# Nanobody variants against a polyhydroxyalkanoic acid system protein

The target was a polyhydroxyalkanoic acid system family protein from Sphaerotilaceae. The site combined a largely hydrophobic loop with a neighbouring patch of charged residues, many of them on strands.

Target sequence: MADLNLHRDHTLGLARARKVALKWAEDVEEKLDMECTIIEGDDEDVLEFRRSGVDGRMVVAATFFDLEAKLGFLLKPFVGQIEAEVRKQLDEALAKELAKAARPAAKPAKPAAKATRKK

Starting nanobody sequence: DVQLVESGGGLVQPGGSLRLSCAASGFTSGITMMGWFRQAPGKEREFIGSIEVKDGITFYAVSEKGRFTISRDNSKNTLYLQMNSLRPEDTAVYYCAAESERDGVRTGHWGQGTLVTVSS

Predicted complex (target, then binder):
């Protein structure tokens, strides 16, 4: 039974969700000294992460992230704090990816394109 | 195997300070985490905090913030608990704990405990 469970819905599709998961992995490797390995699949990826006292995995799907971890007994009292930090890092990675999608890379023909209308 | 021996307990006046030590021996290269618990008479064992051996990152129970500091001497495999502003309710047996990992299996280890009495 996992000590920590986290579910986060999204609408990115797998390709973009994979980018979010990779960013999350980089962040937790840097900030939490995790070692991460991603195993890509057709429908879902599995991101494995571990450090002293933590073993976990995240399912990366087209419409959700589903994360589980087991904690060593010297970290179990902090499961709530660890979950909050893990959630925070995932939410930040997701928000950054959504901000990219909201940019109109979609509008390189933005105002400049509209300006050509004066013609 | 891993053996843990606490020391430094004793009688101290309210408001005083005390530093506990825990010497680890045996299979110490497998120790990944160490920590402190305490058990007052008639109460359940209470977690105080822990430290990661690799990077020295510490974790404290909320109730212990600011008065207790956990540290470790990597060269001596010795864990410390610095306790300041001691109160009578801190009277307890203090236990050192460690978690080791070998071949993917985590094993918990406990010391015998050291008594701290806070009284006038």
């Amino acid at each position: 039974m996992a000590d920590l469970n986290l579910h986060r819905d999204h609408t990115l599709g797998l390709a973009r969700a994979r980018k979010v998961a990779l960013k999350w992995a980089e962040d937790v490797e840097e900030k939490l000294d995790m070692e991460c390995t991603i195993i890509e699949g057709d429908d879902e990826d599995v991101l494995e992460f571990r450090r002293s006292g933590v073993d976990g995995r995240m399912v990366v799907a087209a419409t959700f992230f589903d994360l589980e971890a087991k904690l060593g007994f010297l970290l179990k009292p902090f499961v709530g704090q660890i979950e909050a930090e893990v959630r925070k890092q995932l939410d930040e990675a997701l928000a950054k990816e959504l901000a990219k999608a909201a940019r109109p890379a979609a509008k390189p023909a933005k105002p400049a394109a509209k300006a050509t209308r004066k013609k | 195997d891993v053996q843990l021996v606490e020391s430094g307990g004793g009688l101290v006046q309210p408001g005083g300070s005390l530093r506990l030590s825990c010497a680890a021996s045996g299979f110490t290269s497998g120790i990944t985490m160490m920590g402190w618990f305490r058990q007052a008479p008639g109460k359940e064992r209470e977690f105080i905090g822990s430290i990661e051996v690799k990077d020295g990152i510490t974790f404290y129970a909320v109730s212990e913030k600011g008065r207790f500091t956990i540290s470790r001497d990597n060269s001596k495999n010795t864990l410390y608990l610095q306790m300041n502003s001691l109160r009578p309710e801190d009277t307890a047996v203090y236990y050192c704990a460690a978690e080791s990992e070998r071949d993917g299996v985590r094993t918990g280890h406990w010391g015998q405990g050291t008594l701290v009495t806070v009284s006038s």

The target's loop presented Phe73, Leu74, Leu75, Pro77 and Phe78, while its charged patch included Asp33, Arg50, Arg51 and Asp55. Numbering is sequential along each chain, with no antibody scheme applied, and all mutations were in the nanobody. Every structure and outcome here was predicted by computation, and none was measured in an assay. Each variant was built on and compared with the current lead, initially the starting design.

1. Arg106Pro replaced a CDR3 arginine that lay against target Gly53 and formed a salt bridge with target Asp55. Predicted affinity decreased. The variant could not be placed reliably on the target, but the lost charge or proline's constraint on the backbone could have been responsible.

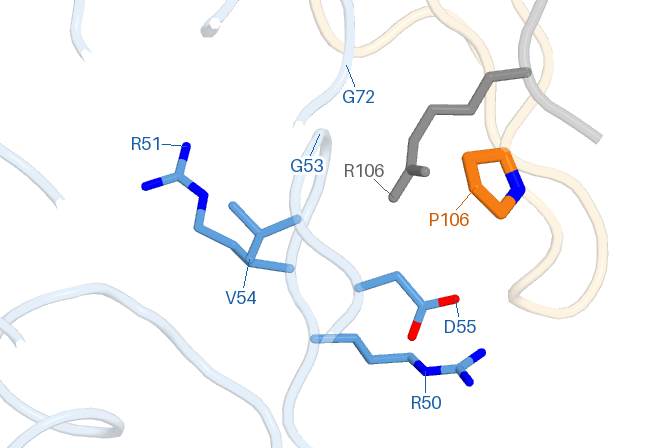
Arg106Pro near target Gly53 and Asp55, with the old side chain gray, the new one orange and target residues blue. In every panel, a dashed line is a polar contact in that particular model; the text counts only contacts that most of the models share.

2. Glu99Leu changed a CDR3 glutamate that contacted target Gly72 and Phe73 and hydrogen-bonded to the latter's backbone. The predicted loss was large, and no dependable binding geometry emerged. Leucine may have been a poor partner for the exposed, polar backbone of this loop.

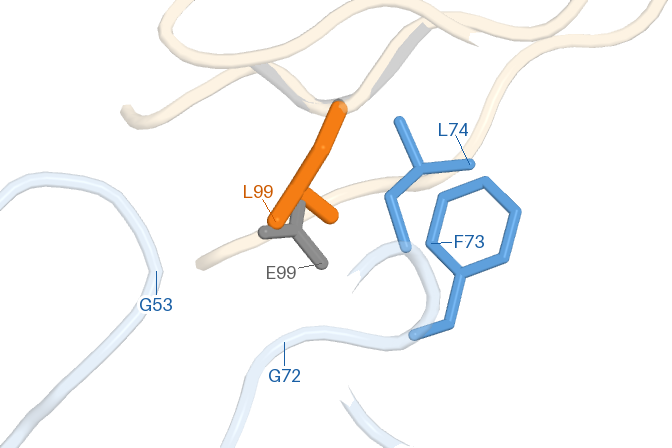
Glu99Leu, laid onto the earlier design's pose, near target Gly72 and Phe73.

3. Met33Tyr, Glu52Arg and Glu101Tyr came together. Met33 in CDR1 had rested on target Leu74 and Leu75, Glu52 in CDR2 had bonded to target Arg51 and Ser52, and Glu101 in CDR3 had paired with target Arg50. The combination was predicted to impair binding, and its placement was uncertain. An arginine facing target Arg51 was plausibly unfavorable, though no single mutation could be blamed.

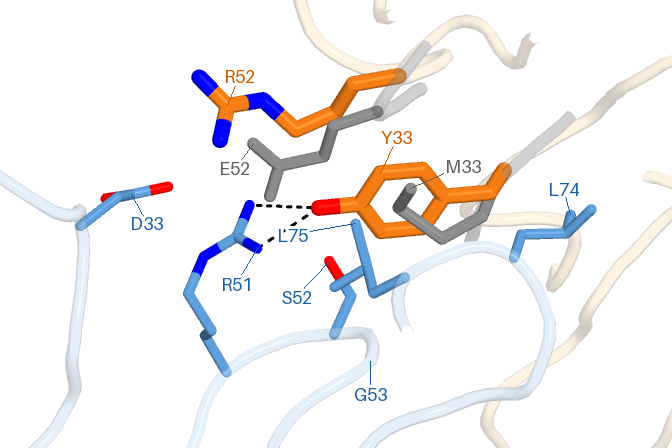
Met33Tyr and Glu52Arg near target Arg51, Ser52, Leu74 and Leu75.

4. Glu52Asp and Ile57Arg in CDR2 were combined with Gly104Arg in CDR3. Glu52 had engaged target Arg51 and Ser52 while sitting near the target's acidic Asp33, Ile57 had grazed target Arg51, and Gly104 had no stable partner. Predicted affinity increased greatly, making this the current lead. Asp52 kept the salt bridge and hydrogen bond without approaching Asp33, which may have relieved repulsion. Arg57 lay near target Arg51 and Arg104 against target Arg50, both like-charge pairings. The three contributions could not be separated here.

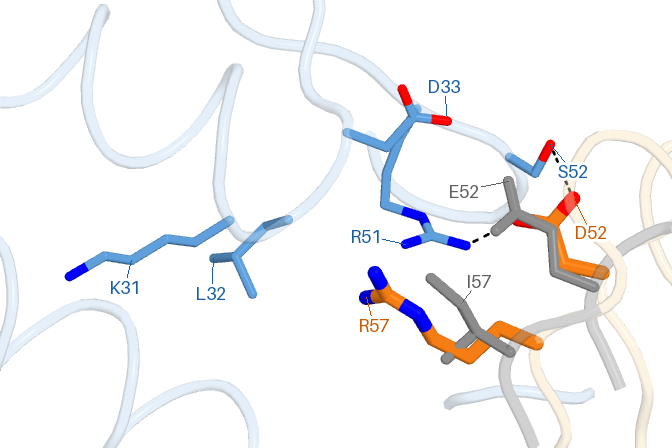
Glu52Asp and Ile57Arg near target Asp33, Arg51 and Ser52.

5. Gly108Asp added a side chain where CDR3 had only brushed target Phe73. It was predicted to be beneficial and was carried forward. Asp108 packed against that ring, while binder Glu99 lost its contact with target Gly72 and its backbone hydrogen bond. The added packing apparently outweighed those losses, suggesting that the bond was dispensable.

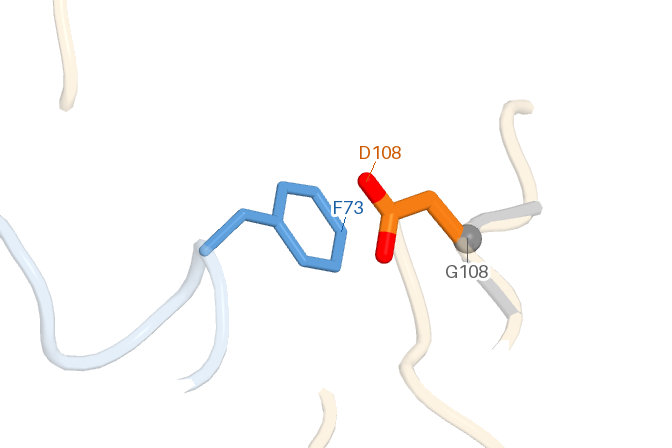
Gly108Asp beside target Phe73.

6. Ala98Phe enlarged a CDR3 residue that made only marginal contact with target Phe73 and Leu74. This was expected to hurt binding badly. The complex could not be modelled with confidence, but there may have been too little room for a ring at the base of CDR3.

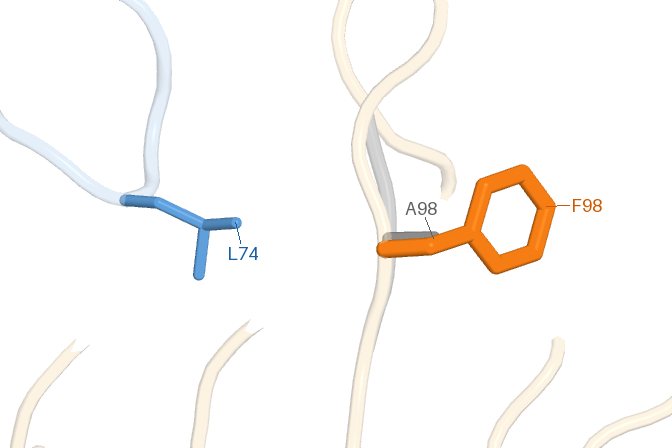
Ala98Phe near target Leu74.

7. Ala98Ile put a branched side chain in the same spot, at the fringe of target Phe73 and Leu74. Again there was a large predicted loss. Isoleucine added no substantial contact, and among several shifts elsewhere, binder Arg106 lost its salt bridge to target Asp55. Both replacements were consistent with extra bulk disturbing the arrangement of CDR3.

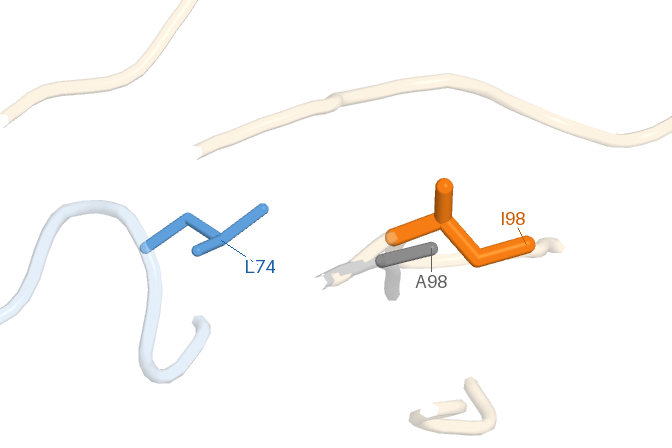
Ala98Ile near target Leu74.

8. Arg106Gly removed the side chain that reached target Gly53 and Asp55. Predicted affinity decreased sharply. Glycine held no lasting contact, and although binder Val105 now leaned on target Asp55 and Lys70, that packing seemed a poor substitute for a salt bridge.

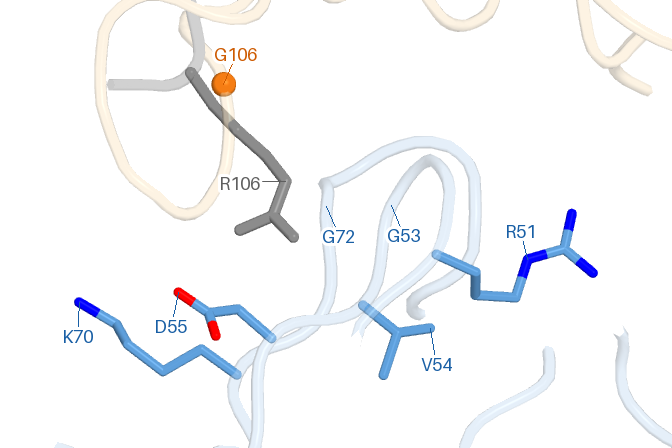
Arg106Gly near target Gly53, Asp55 and Lys70.

9. Asp108Met exchanged the aspartate on target Phe73 for a longer, hydrophobic residue. The mutation was predicted to be deleterious. Methionine reached both Phe73 and Leu74 of the target, and binder Glu99 recovered its earlier contacts, but binder Phe37 and Ala97 lost target Phe73, and binder Met33 lost target Ser52. The longer chain probably gained its contacts by displacing others.

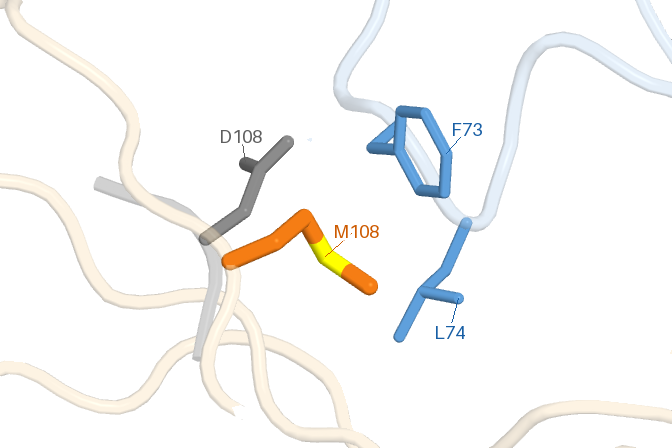
Asp108Met beside target Phe73 and Leu74.

10. Arg106Lys placed a different basic residue at the contact with target Gly53 and Asp55. Predicted affinity was essentially unchanged. Lysine gave up the Gly53 contact and came near target Arg50, yet kept the salt bridge, which pointed to positive charge as the main requirement.

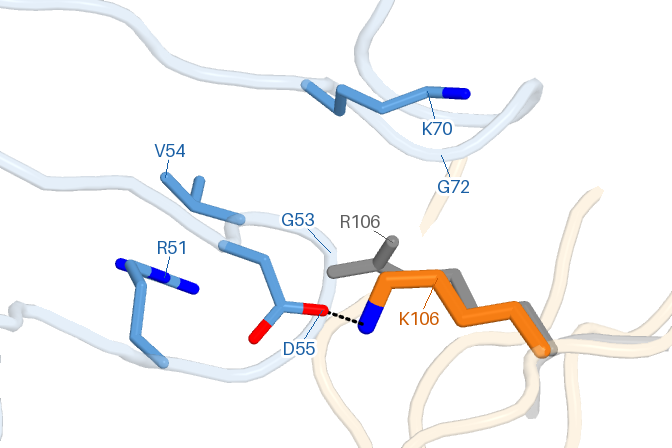
Arg106Lys near target Gly53 and Asp55.

11. Arg57Lys altered a CDR2 residue that, in the current lead, hydrogen-bonded to the backbone of target Lys31 and lay near target Arg51. The change was predicted to be neutral and was not kept. Lysine formed a salt bridge with target Asp33 instead, perhaps trading one polar interaction for another of similar worth.

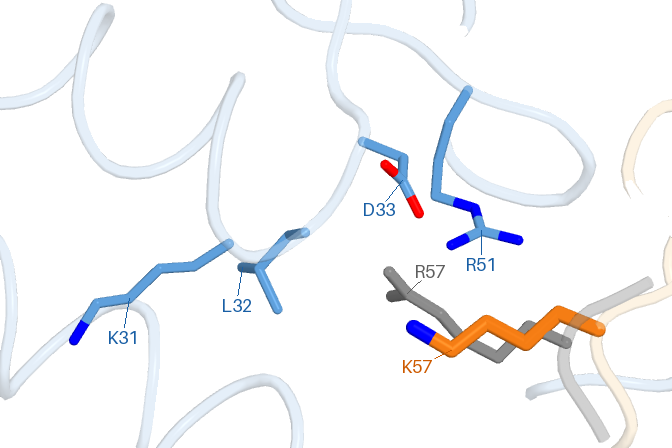
Arg57Lys near target Lys31, Asp33 and Arg51.

12. Thr107Glu introduced an acid at a CDR3 position with no persistent target contact. It was expected neither to help nor to hurt. Glutamate also stayed clear of the target, which probably explained the tolerance. A salt bridge appeared between binder Lys54 and target Asp33, without evident benefit.

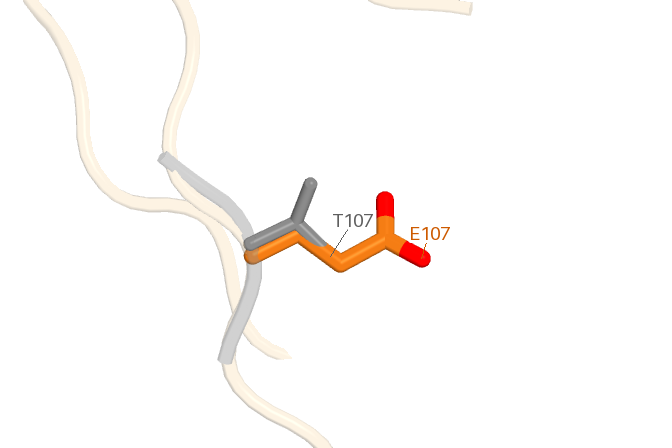
Thr107Glu, with no target residue close enough to be drawn.

13. Glu101Tyr, now on its own, replaced the acid that paired with target Arg50 but also lay near target Asp55. Predicted affinity stayed about level. Tyrosine only skimmed both residues, so losing an attraction and a repulsion together may have roughly cancelled out.

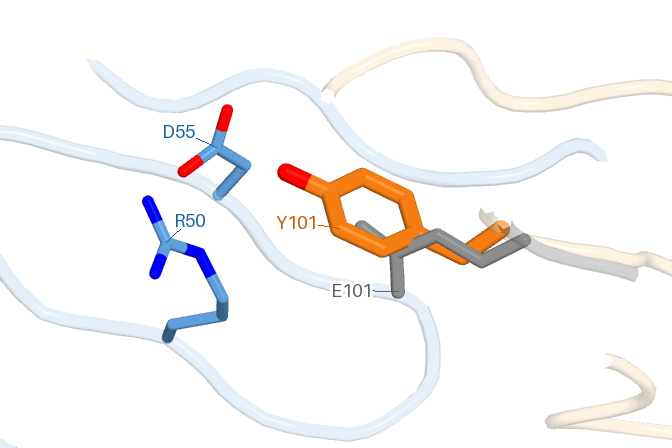
Glu101Tyr near target Arg50 and Asp55.

14. Arg106Ser substituted a short polar side chain for the arginine on target Gly53 and Asp55. It was predicted to impair binding. Serine found no regular partner, supporting the idea that this position needed a positive charge within reach of the target's aspartate.

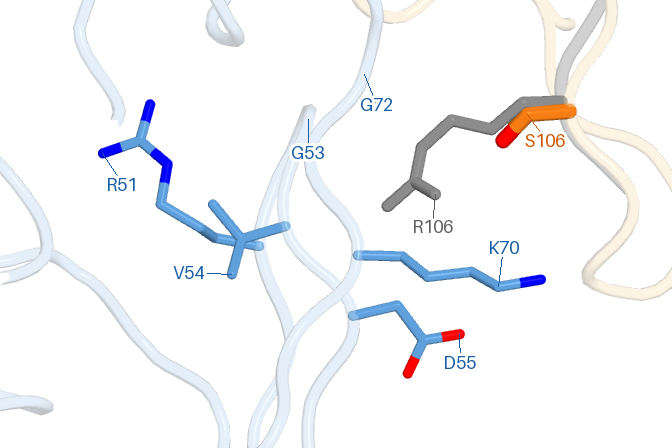
Arg106Ser near target Gly53 and Asp55.

15. Asp52Ile put a hydrophobic residue in place of the CDR2 acid bonded to target Arg51 and Ser52. A large predicted loss followed. Isoleucine scarcely touched either, and binder Thr32 and Met33 also came away from target Ser52. The likely cause was that a hydrocarbon could supply neither the salt bridge nor the hydrogen bond.

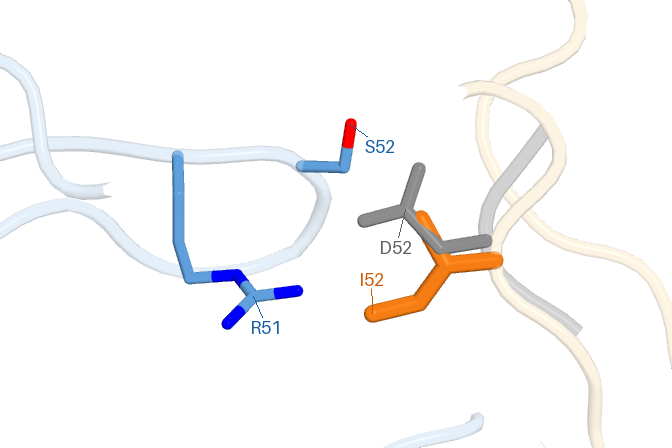
Asp52Ile near target Arg51 and Ser52.

16. Asp55Thr neutralized a CDR2 aspartate of the binder that sat close to target Asp33. This was predicted to improve binding, and the variant became the current lead. Threonine made only glancing contact there, so the gain probably came from removing repulsion between two acids.

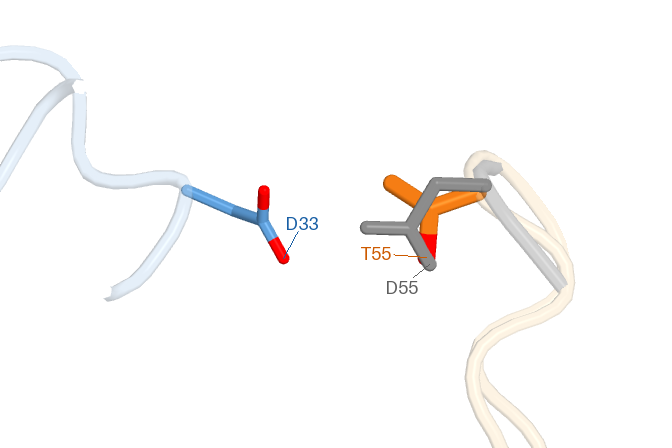
Asp55Thr near target Asp33.

17. Asp52Glu, Glu101Asp and Arg106His changed three residues that formed salt bridges, respectively, with target Arg51, Arg50 and Asp55. Together they were expected to hurt. Glu52 kept its polar bonds but again approached target Asp33, Asp101 had no consistent contact, and His106 offered target Asp55 only a hydrogen bond. Any of these could have contributed.

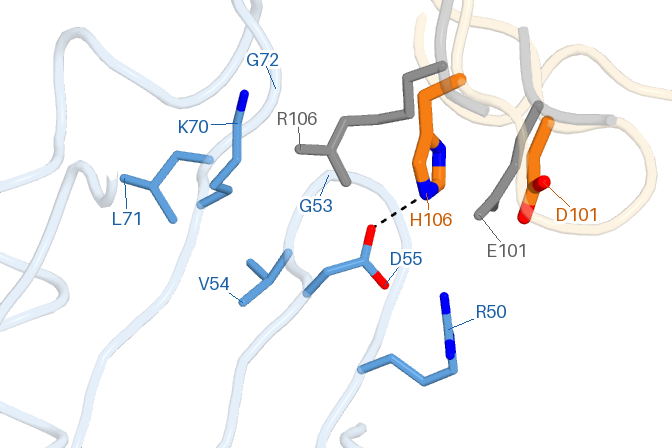
Arg106His and Glu101Asp near target Arg50, Gly53 and Asp55.

18. Asp52Ser left a small hydroxyl where the carboxylate had engaged target Arg51 and Ser52. The mutation was predicted to be strongly deleterious. Serine hardly reached either partner. Taken with the isoleucine result, this suggested that the position needed an acid and that polarity alone was insufficient.

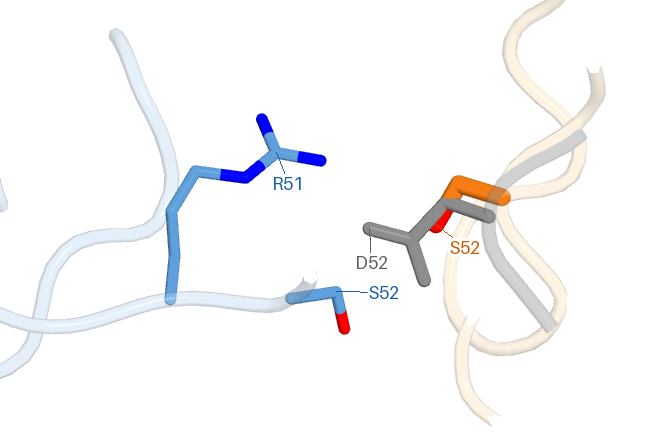
Asp52Ser near target Arg51 and Ser52.

19. Arg104Gly restored the starting residue where the CDR3 arginine lay against target Arg50. There was no appreciable predicted gain or loss, and the current lead stood. Glycine lost both the packing and the like-charge pairing. The predicted gain in variant 4 therefore probably owed more to Glu52Asp, Ile57Arg or both.

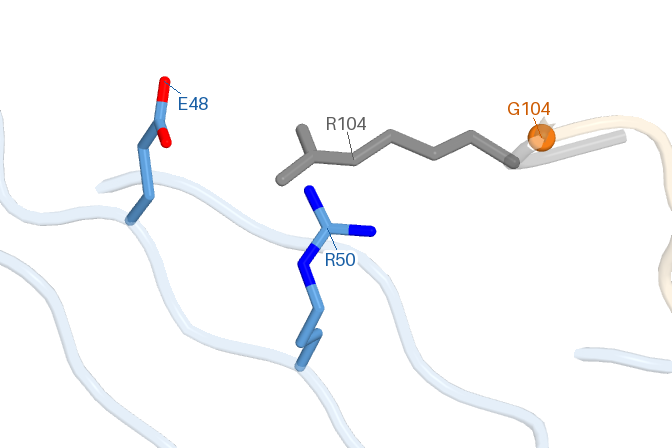
Arg104Gly near target Glu48 and Arg50.

The best design overall was variant 16, carrying Glu52Asp, Asp55Thr, Ile57Arg, Gly104Arg and Gly108Asp. Its predicted binding was far better than that of the start, and its interface was modelled with confidence.

Final nanobody sequence: DVQLVESGGGLVQPGGSLRLSCAASGFTSGITMMGWFRQAPGKEREFIGSIDVKTGRTFYAVSEKGRFTISRDNSKNTLYLQMNSLRPEDTAVYYCAAESERDRVRTDHWGQGTLVTVSS

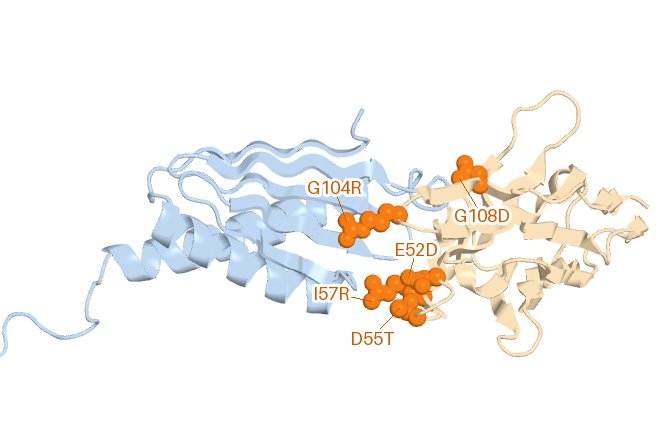
The final complex, with the target pale blue, the binder pale orange and side chains that differ from the start as orange spheres.

The predictions favored a binder that covered the target's hydrophobic loop and complemented the charges beside it. Framework Phe37 and Trp110 joined CDR3 Ala97, Glu99 and Asp108 around target Phe73. Binder Met33, Phe47 and Phe59 together covered target Leu74, Leu75, Pro77 and Phe78, and binder Ser50 hydrogen-bonded to that loop's backbone, though most of these positions were never varied. In CDR3, the preference was for a small alanine at 98, glutamate over leucine at 99, and aspartate over glycine or methionine at 108.

At the charged patch, the predictions favored an acid at binder position 52, probably aspartate, for target Arg51 and Ser52, and arginine or lysine at 106 for target Asp55. Near target Asp33, neutral threonine was preferred at binder position 55, and arginine and lysine served about equally at 57. Binder positions 101, 104 and 107 tolerated the single mutations tried. The changes to avoid, by these predictions, were removing the charge at 52 or 106, adding bulk at 98, and placing an acid beside target Asp33.